# Reshaping a nanobody against a B box-type domain protein

Our target is a B box-type domain-containing protein from Thermoprotei.

Target sequence: MAFKTRLCDICESRPAVLKCPSCGRWVCEEDFDYSKNLCVVCASTLCEICGLRPSIGYCRVCGRVGCEECLIQESTVSYVCRECAERLGLRLNSKRYRFRLK

Starting nanobody, numbered sequentially along its chain: QVQLVESGGGMVQPGGSLRLSCAASGFTYTAYKDSWVRRAPGKGPEWVSTINSVINMMYYADSVKGRFTISRDNAKNTLYLQMNSLKPEDTALYYCARGRLGSSSGYKYEHWGQGTQVTVSS

Backbone model:
């Protein structure tokens, strides 16, 4: 009996070659996030920058959702990611962030 | 060759509406996020809205919630931004941007359009 080629559970058009360790979906290479070792569905629920921790908000400049280590608090209600802060030349108080989280 | 082309900008009075379009062509992947980003005169870039093609979720900046709606027409490969109840502070050059999900680059949008100007004034 010939084995049937399994299609990606996400795109349904490319061959599945990897299994997501979190959700068990079989996905193609393009629907697997190698930096987070997760399929793109599972990766979308975590920090888009590091993939290690749950998101706490989003960068007001680029819109990426990020975790407590990848977002710098700009004000009581806004965050900016480190890359966008550097690109825009923003000076942000990381000591306030660390002090408040003790 | 991949391309994003914005259209639909223009001049409008406060309280008015506009619908921006972003036509995508040449892309071969289906797991992406599309965003609108705006740059007002004398200000840095400001993220407006994102749609994630995989989990079918839409996100909005607080300044536009309830007034703007992002959507996508997959058959036309076109991204839209419906802008209602426009205010003078919405005046900006609006860009669409696309990033591939699963990219090792992190948050970077790999492709940007040229921008379309929206001007809200009396």
């Amino acid at each position: 009996m010939a084995f049937k080629t399994r299609l990606c559970d996400i795109c349904e058009s490319r061959p599945a070659v990897l299994k997501c360790p979190s959700c068990g979906r079989w996905v193609c290479e393009e629907d697997f996030d190698y930096s987070k070792n997760l399929c793109v569905v599972c990766a979308s629920t975590l920090c888009e920058i590091c993939g290690l921790r749950p998101s706490i908000g989003y960068c007001r400049v680029c819109g990426r959702v990020g975790c407590e280590e990848c977002l710098i608090q700009e004000s009581t209600v806004s965050y900016v990611c480190r890359e966008c802060a550097e690109r825009l030349g923003l000076r942000l108080n990381s000591k306030r962030y660390r002090f408040r989280l003790k | 060759q991949v391309q994003l082309v914005e259209s639909g900008g223009g001049m409008v009075q406060p309280g008015g509406s506009l619908r921006l379009s972003c036509a995508a062509s040449g892309f071969t992947y289906t797991a992406y996020k599309d965003s609108w980003v705006r740059r007002a005169p004398g200000k840095g870039p400001e993220w407006v809205s994102t749609i994630n093609s995989v989990i079918n979720m839409m996100y909005y900046a607080d300044s536009v919630k309830g007034r703007f709606t992002i959507s996508r027409d997959n058959a036309k490969n076109t991204l839209y931004l419906q802008m209602n109840s426009l205010k003078p502070e919405d005046t900006a050059l609006y860009y669409c941007a696309r990033g591939r999900l699963g990219s090792s680059s992190g948050y970077k949008y790999e492709h940007w359009g040229q921008g379309t100007q929206v001007t809200v004034s009396s």

Every structure and binding outcome here is a computed prediction rather than a measurement.

## The contacts with target E48 and R64

We begin with K33Y and Y107N. For this variant, predicted binding is far worse. In the starting design, K33 in CDR1 forms a salt bridge with target E48, and Y107 in CDR3 rests against target R64. With both replaced, the nanobody has no reliable placement, and we cannot divide the blame.

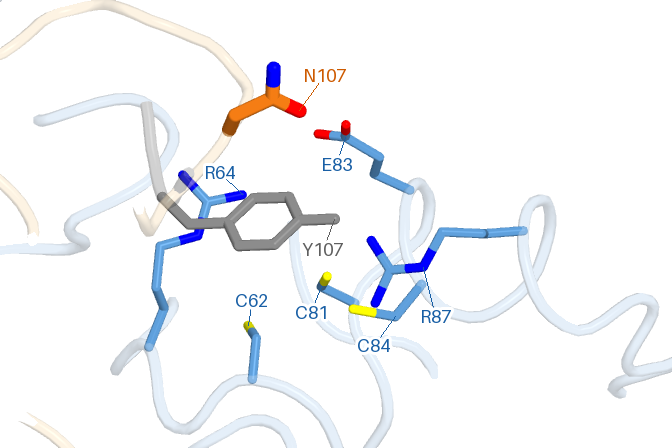
Y107N laid onto the earlier pose near target R64 and E83, with the old side chain gray, the new one orange and target residues blue. Here and below, any dashes link polar atoms that lie close in one sampled model; only those that persist from model to model count as bonds in the text.

When K33H and Y109F go into the starting design, modelled binding declines sharply. Again, no convincing complex emerges. Histidine is shorter than lysine and mostly neutral, a poor substitute opposite target E48. Phenylalanine lacks the hydroxyl that Y109 probably uses to hydrogen bond with the backbone of target C62. Either loss could matter.

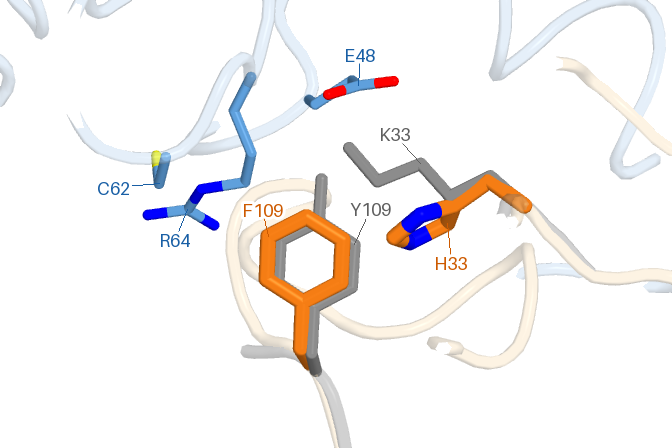
K33H and Y109F laid onto the earlier pose, with target E48, C62 and R64.

With G102P and Y107D installed in CDR3, we get a superior predicted binder. Glycine only grazes the target, whereas proline settles against target D33, V40 and A43 and may stiffen the loop. Aspartate keeps the contact with target R64 and adds a salt bridge to it. Both are plausible gains, and we carry the pair forward as our working design.

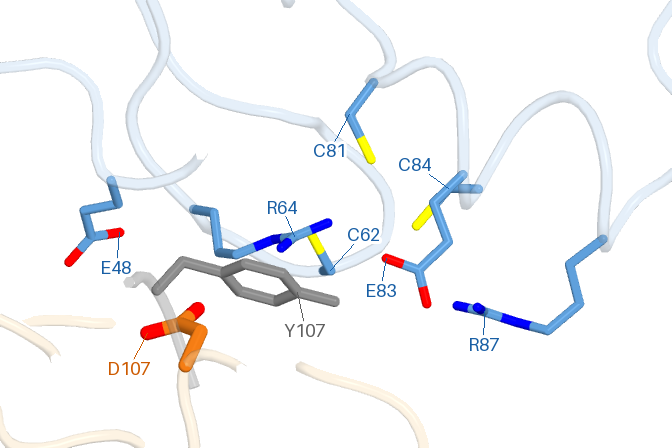
Y107D among target C62, R64 and E83.

## The patch around target R14, D33 and V40

Now take T28N and A31R in CDR1. Predicted affinity worsens. Position 28 gives up a faint touch on target R14. The small A31 sits against target V40; arginine instead forms a salt bridge with target D31, but brings its positive charge close to target R14. The nanobody shifts, losing contacts that include the bridge from its R100 to target E30. The new ion pair may cost more than it returns.

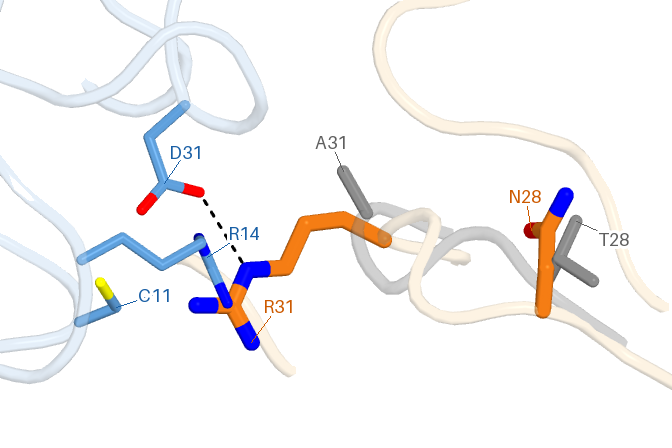
A31R and T28N near target C11, R14 and D31, with the old binder laid onto the new pose.

For Y59F with P102F, the computed effect on binding is unfavorable. In CDR2, position 59 still lies against target Y58 and V65. At 102, phenylalanine keeps target D33 and V40 but loses A43, while binder D107 ends up near the like charge of target E83. A bulky ring may disturb CDR3, though we cannot exclude a cost from the missing hydroxyl at 59.

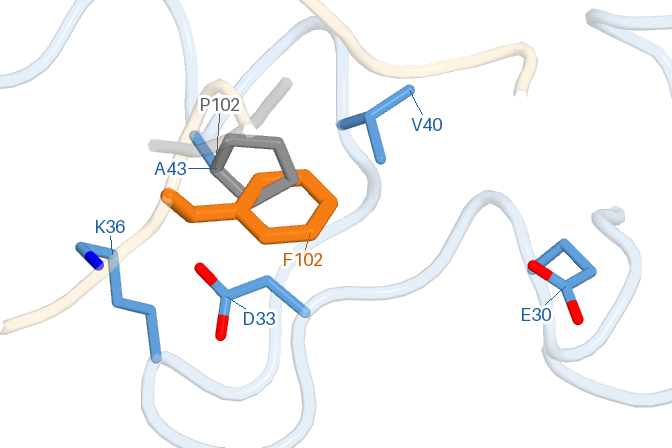
P102F beside target D33, V40 and A43.

For the single mutation P102E, the interface is predicted to bind worse. Proline's packing disappears, and glutamate merely brushes target K36 and E48. Binder D62 gains a salt bridge with target R60, while binder T30 leaves target C11. A long, acidic side chain probably suits neither the nonpolar surface of target V40 and A43 nor the negative D33 beside them.

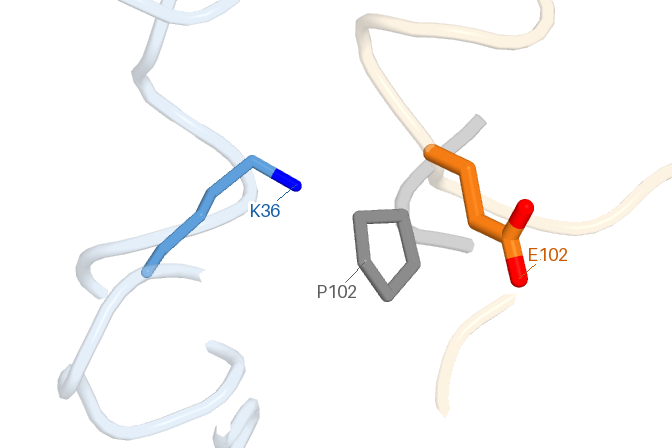
P102E near target K36, with the old binder laid onto the new pose.

## The CDR2 and CDR3 surfaces

When we introduce Y59D and L101Q into the working design, predicted binding falls steeply. No dependable pose remains, so we reason from the old contacts. Binder Y59 covers target Y58 and V65, whereas L101 only skims target V40, S44 and E48. Putting a small, charged group where an aromatic ring covers nonpolar surface looks costly.

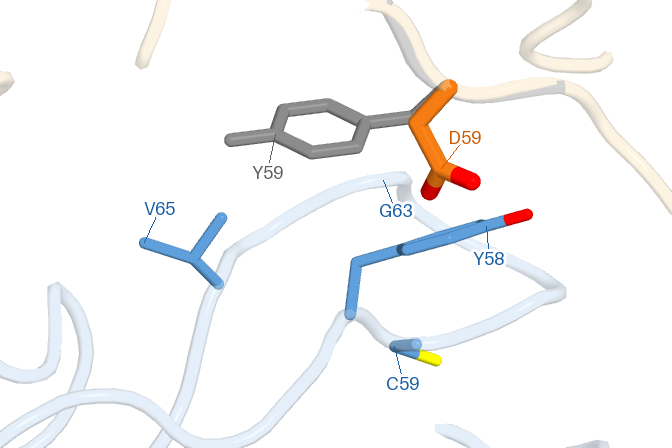
Y59D laid onto the earlier pose, facing target Y58 and V65.

With L101Q alone, the nanobody is expected to be an equivalent binder. Glutamine skims the same target residues as leucine. That points to Y59D as the likely cause of the preceding collapse. A tie does not change the working design, so leucine stays.

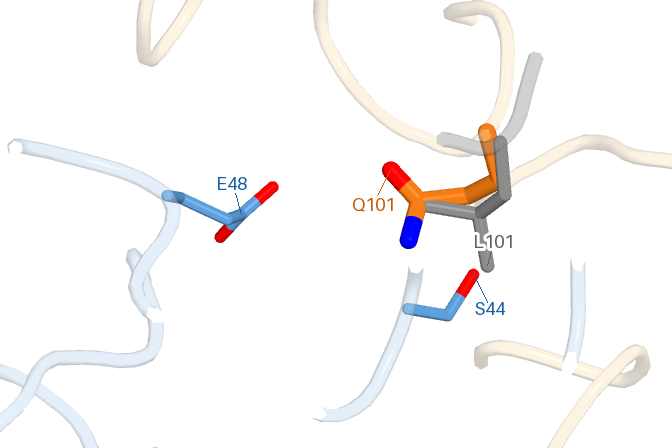
L101Q alongside target S44 and E48.

Next comes D107H, and predicted affinity is maintained. Histidine still leans on target R64, with a hydrogen bond replacing the salt bridge. So a negative charge appears dispensable here, at least when another polar partner meets the arginine.

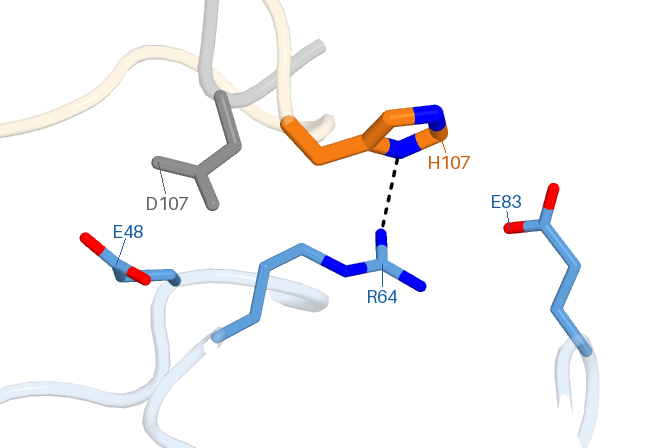
D107H with target E48, R64 and E83.

For Y29R with V54I, the computed effect on binding is essentially nil. Neither residue at CDR1 position 29 holds a steady contact. In CDR2, isoleucine reaches target V40 as well as the V41 that valine touches, but binder R100 loses its bridge to target E30. Gain and loss may cancel, and we keep neither mutation.

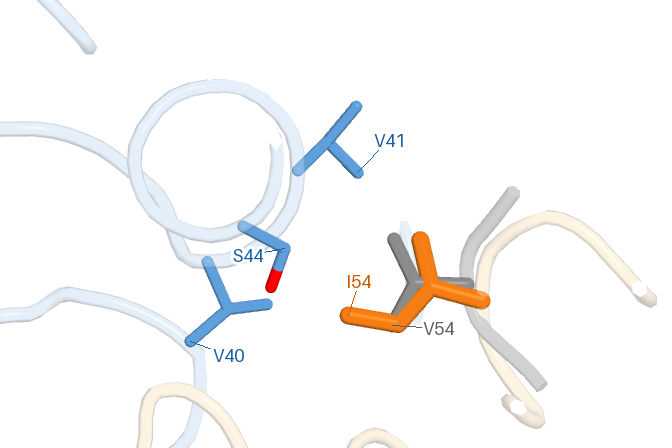
V54I against target V40, V41 and S44.

## The target loops at C11 and E48

For the T30S variant, the modelled interface binds better. Serine, a methyl group smaller, touches target C11 just as threonine does, while binder L101 now rests on target S44. Perhaps trimming CDR1 lets the loops settle differently, but the local contact does not explain the gain. T30S joins the working design.

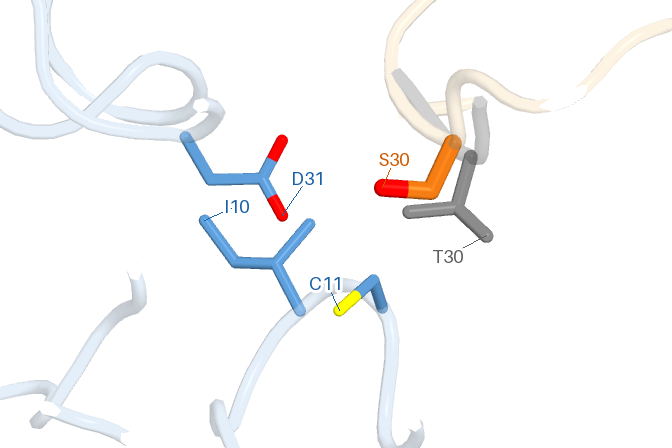
T30S next to target I10, C11 and D31.

When K33I and Y59F are introduced, predicted binding declines drastically. The nanobody cannot be placed with confidence. Isoleucine offers no charge to target E48, whereas we have seen phenylalanine at 59 preserve the packing on target Y58 and V65. Suspicion therefore falls mainly on losing the lysine.

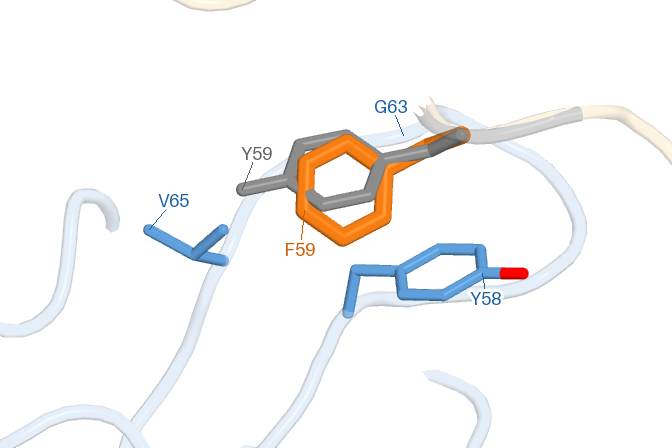
Y59F laid onto the earlier pose, with target Y58, G63 and V65.

With S103D installed in CDR3, we have an inferior predicted binder. Serine lies against target E48 and hydrogen bonds to it; aspartate holds no lasting target contact. We have exchanged a hydrogen bond donor for a negative charge beside a glutamate, so repulsion is the natural inference.

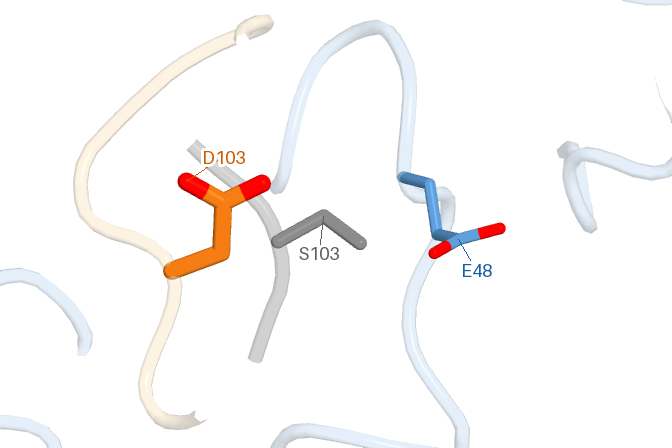
S103D and target E48.

Now consider R100H with P102T. Computed affinity stays about level. R100 by now only grazes target E30, and histidine finds no steady partner. Threonine at 102 meets target D33 in place of V40 and A43. Elsewhere, CDR2 gains contacts with target V40 and S44, while binder S30, L101 and S103 give some up. It looks like an even trade, and the working design stands.

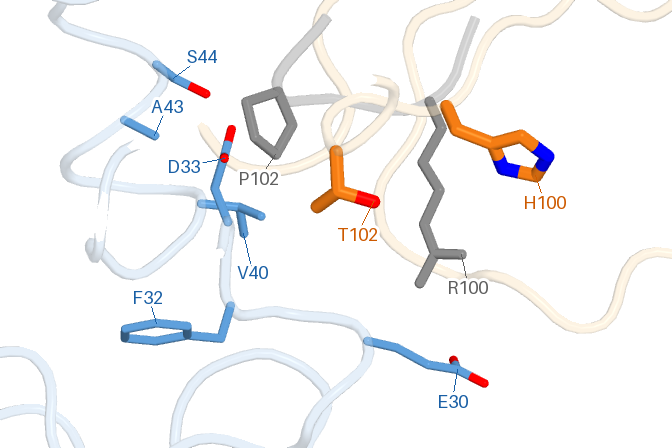
P102T and R100H near target E30, D33, V40 and A43.

## The target's Y58 strand and V40–T45 helical stretch

For T28R with Y59Q, the predicted effect is neutral. Position 28 gains a hydrogen bond to target R14 through its backbone. Glutamine at 59 keeps target Y58 but loses V65, and binder K65 loses its hydrogen bond to target Y58. In this pairing, then, a neutral polar residue can stand in for the ring, which suggests that aspartate's charge or shortness is the earlier problem. We adopt neither mutation.

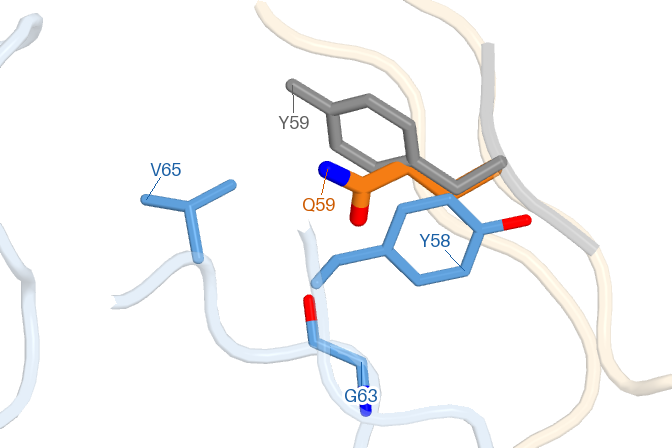
Y59Q opposite target Y58, G63 and V65.

For the variant with V54L and L101Y, the interface is predicted to bind better. Leucine spans target V40 and V41, where valine reaches only V41, and tyrosine keeps position 101 against target S44. Binder N52 gains a hydrogen bond to that serine, while binder S30 leaves target C11. Fuller coverage of the helix may be the benefit, but isoleucine at 54 reaches the same valines in a variant that only ties, so we cannot credit leucine alone. Both mutations go forward.

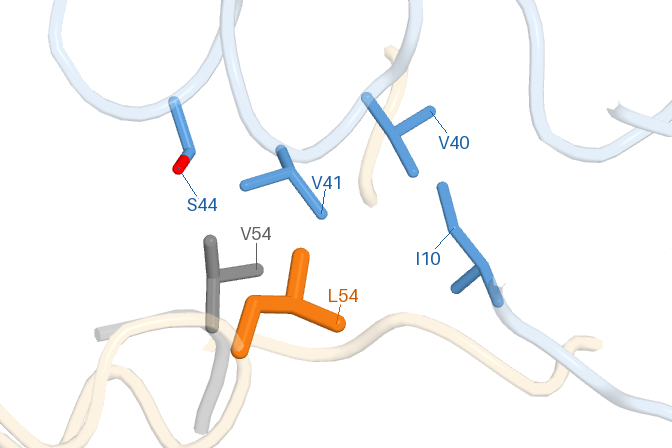
V54L with target I10, V40, V41 and S44.

When N52Y and K108Y enter the working design, modelled binding drops severely. There is no trustworthy pose to inspect. Before the change, N52 in CDR2 hydrogen bonds to target S44, while K108 in CDR3 bonds to the backbone of target C62 and lies along target R64. A bulky ring could disrupt either polar arrangement.

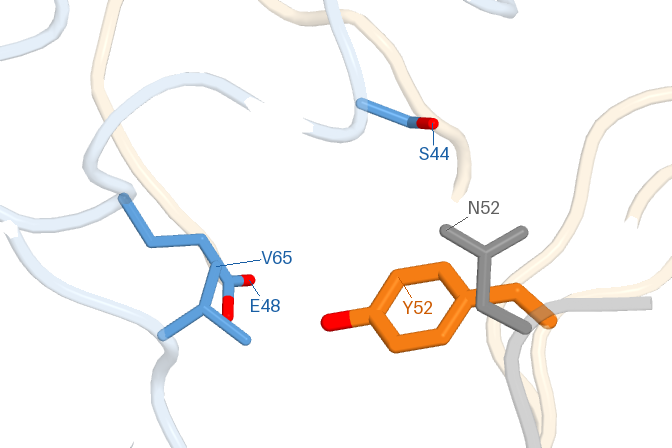
N52Y laid onto the earlier pose, near target S44, E48 and V65.

With S30L and P102S installed, we expect an equivalent binder. S30 now hydrogen bonds to target R14 and D31, and leucine forfeits those bonds. Serine at 102 stays against target D33 and adds a backbone hydrogen bond to target K36. One change may offset the other, and neither is kept.

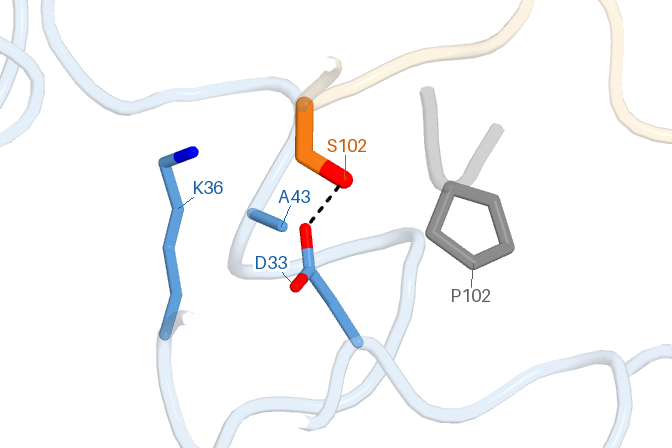
P102S near target D33, K36 and A43, with the old binder laid onto the new pose.

We turn to K33L with I55T. Predicted affinity worsens greatly, and the complex has no reliable arrangement. Leucine cannot replace the salt bridge to target E48, and threonine offers less nonpolar surface where I55, in CDR2, meets target T45. Losing K33 once more accompanies a collapse, although never without a second mutation.

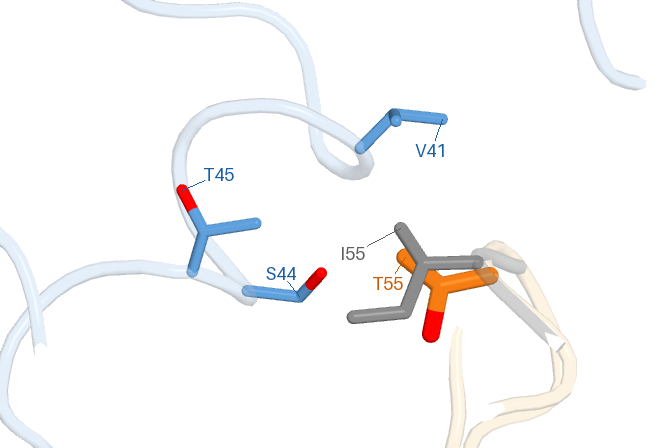
I55T laid onto the earlier pose, beside target V41, S44 and T45.

## The interface as a whole

Our best design carries T30S, V54L, L101Y, G102P and Y107D. It is predicted to bind far better than the start, with moderate confidence in the modelled interface.

Its sequence is: QVQLVESGGGMVQPGGSLRLSCAASGFTYSAYKDSWVRRAPGKGPEWVSTINSLINMMYYADSVKGRFTISRDNAKNTLYLQMNSLKPEDTALYYCARGRYPSSSGDKYEHWGQGTQVTVSS

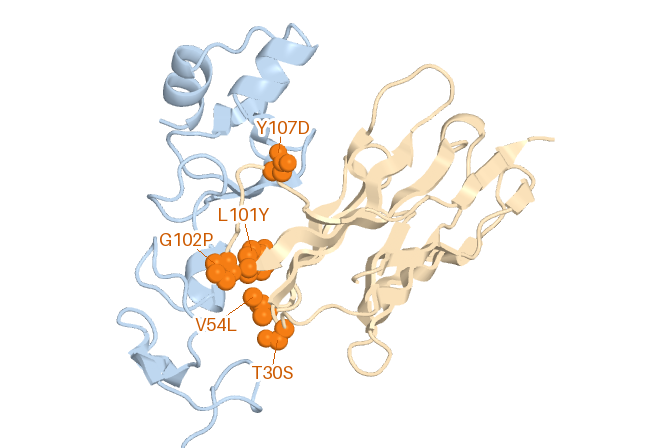
The final complex, with the target pale blue, the binder pale orange and side chains that differ from the start as orange spheres.

So what does this target want? The predictions favor a lysine at binder position 33, paired with target E48. Every variant replacing it fares far worse, which is strong but circumstantial evidence. Along the target helix, they favor hydrophobic L54 on V40 and V41, hydrophobic I55 on T45, and polar N52 with aromatic Y101 at S44. The small binder A31 also fits against target V40.

A second patch relies on aromatic packing. Binder framework residue W47, never varied, lies across target Y58, R60, C62 and G63, and binder Y59 covers target Y58 and V65. Around them, binder Y60 and K65 hydrogen bond to target Y58, and binder K108 to the backbone of target C62.

At binder position 30, the predictions prefer serine to threonine. At 102 they favor something compact: proline, with serine or threonine tolerated in paired mutations. Position 107 accepts aspartate or histidine, and its salt bridge is not among the final design's main contacts.

The predictions argue against acidic residues at binder positions 102 and 103, and probably at 59. Less certainly, since these come in pairs, they discourage arginine at 31 and large rings at 52, 102 and 108. And they favor judging the interface whole, because a new salt bridge can accompany weaker predicted binding when other contacts are lost.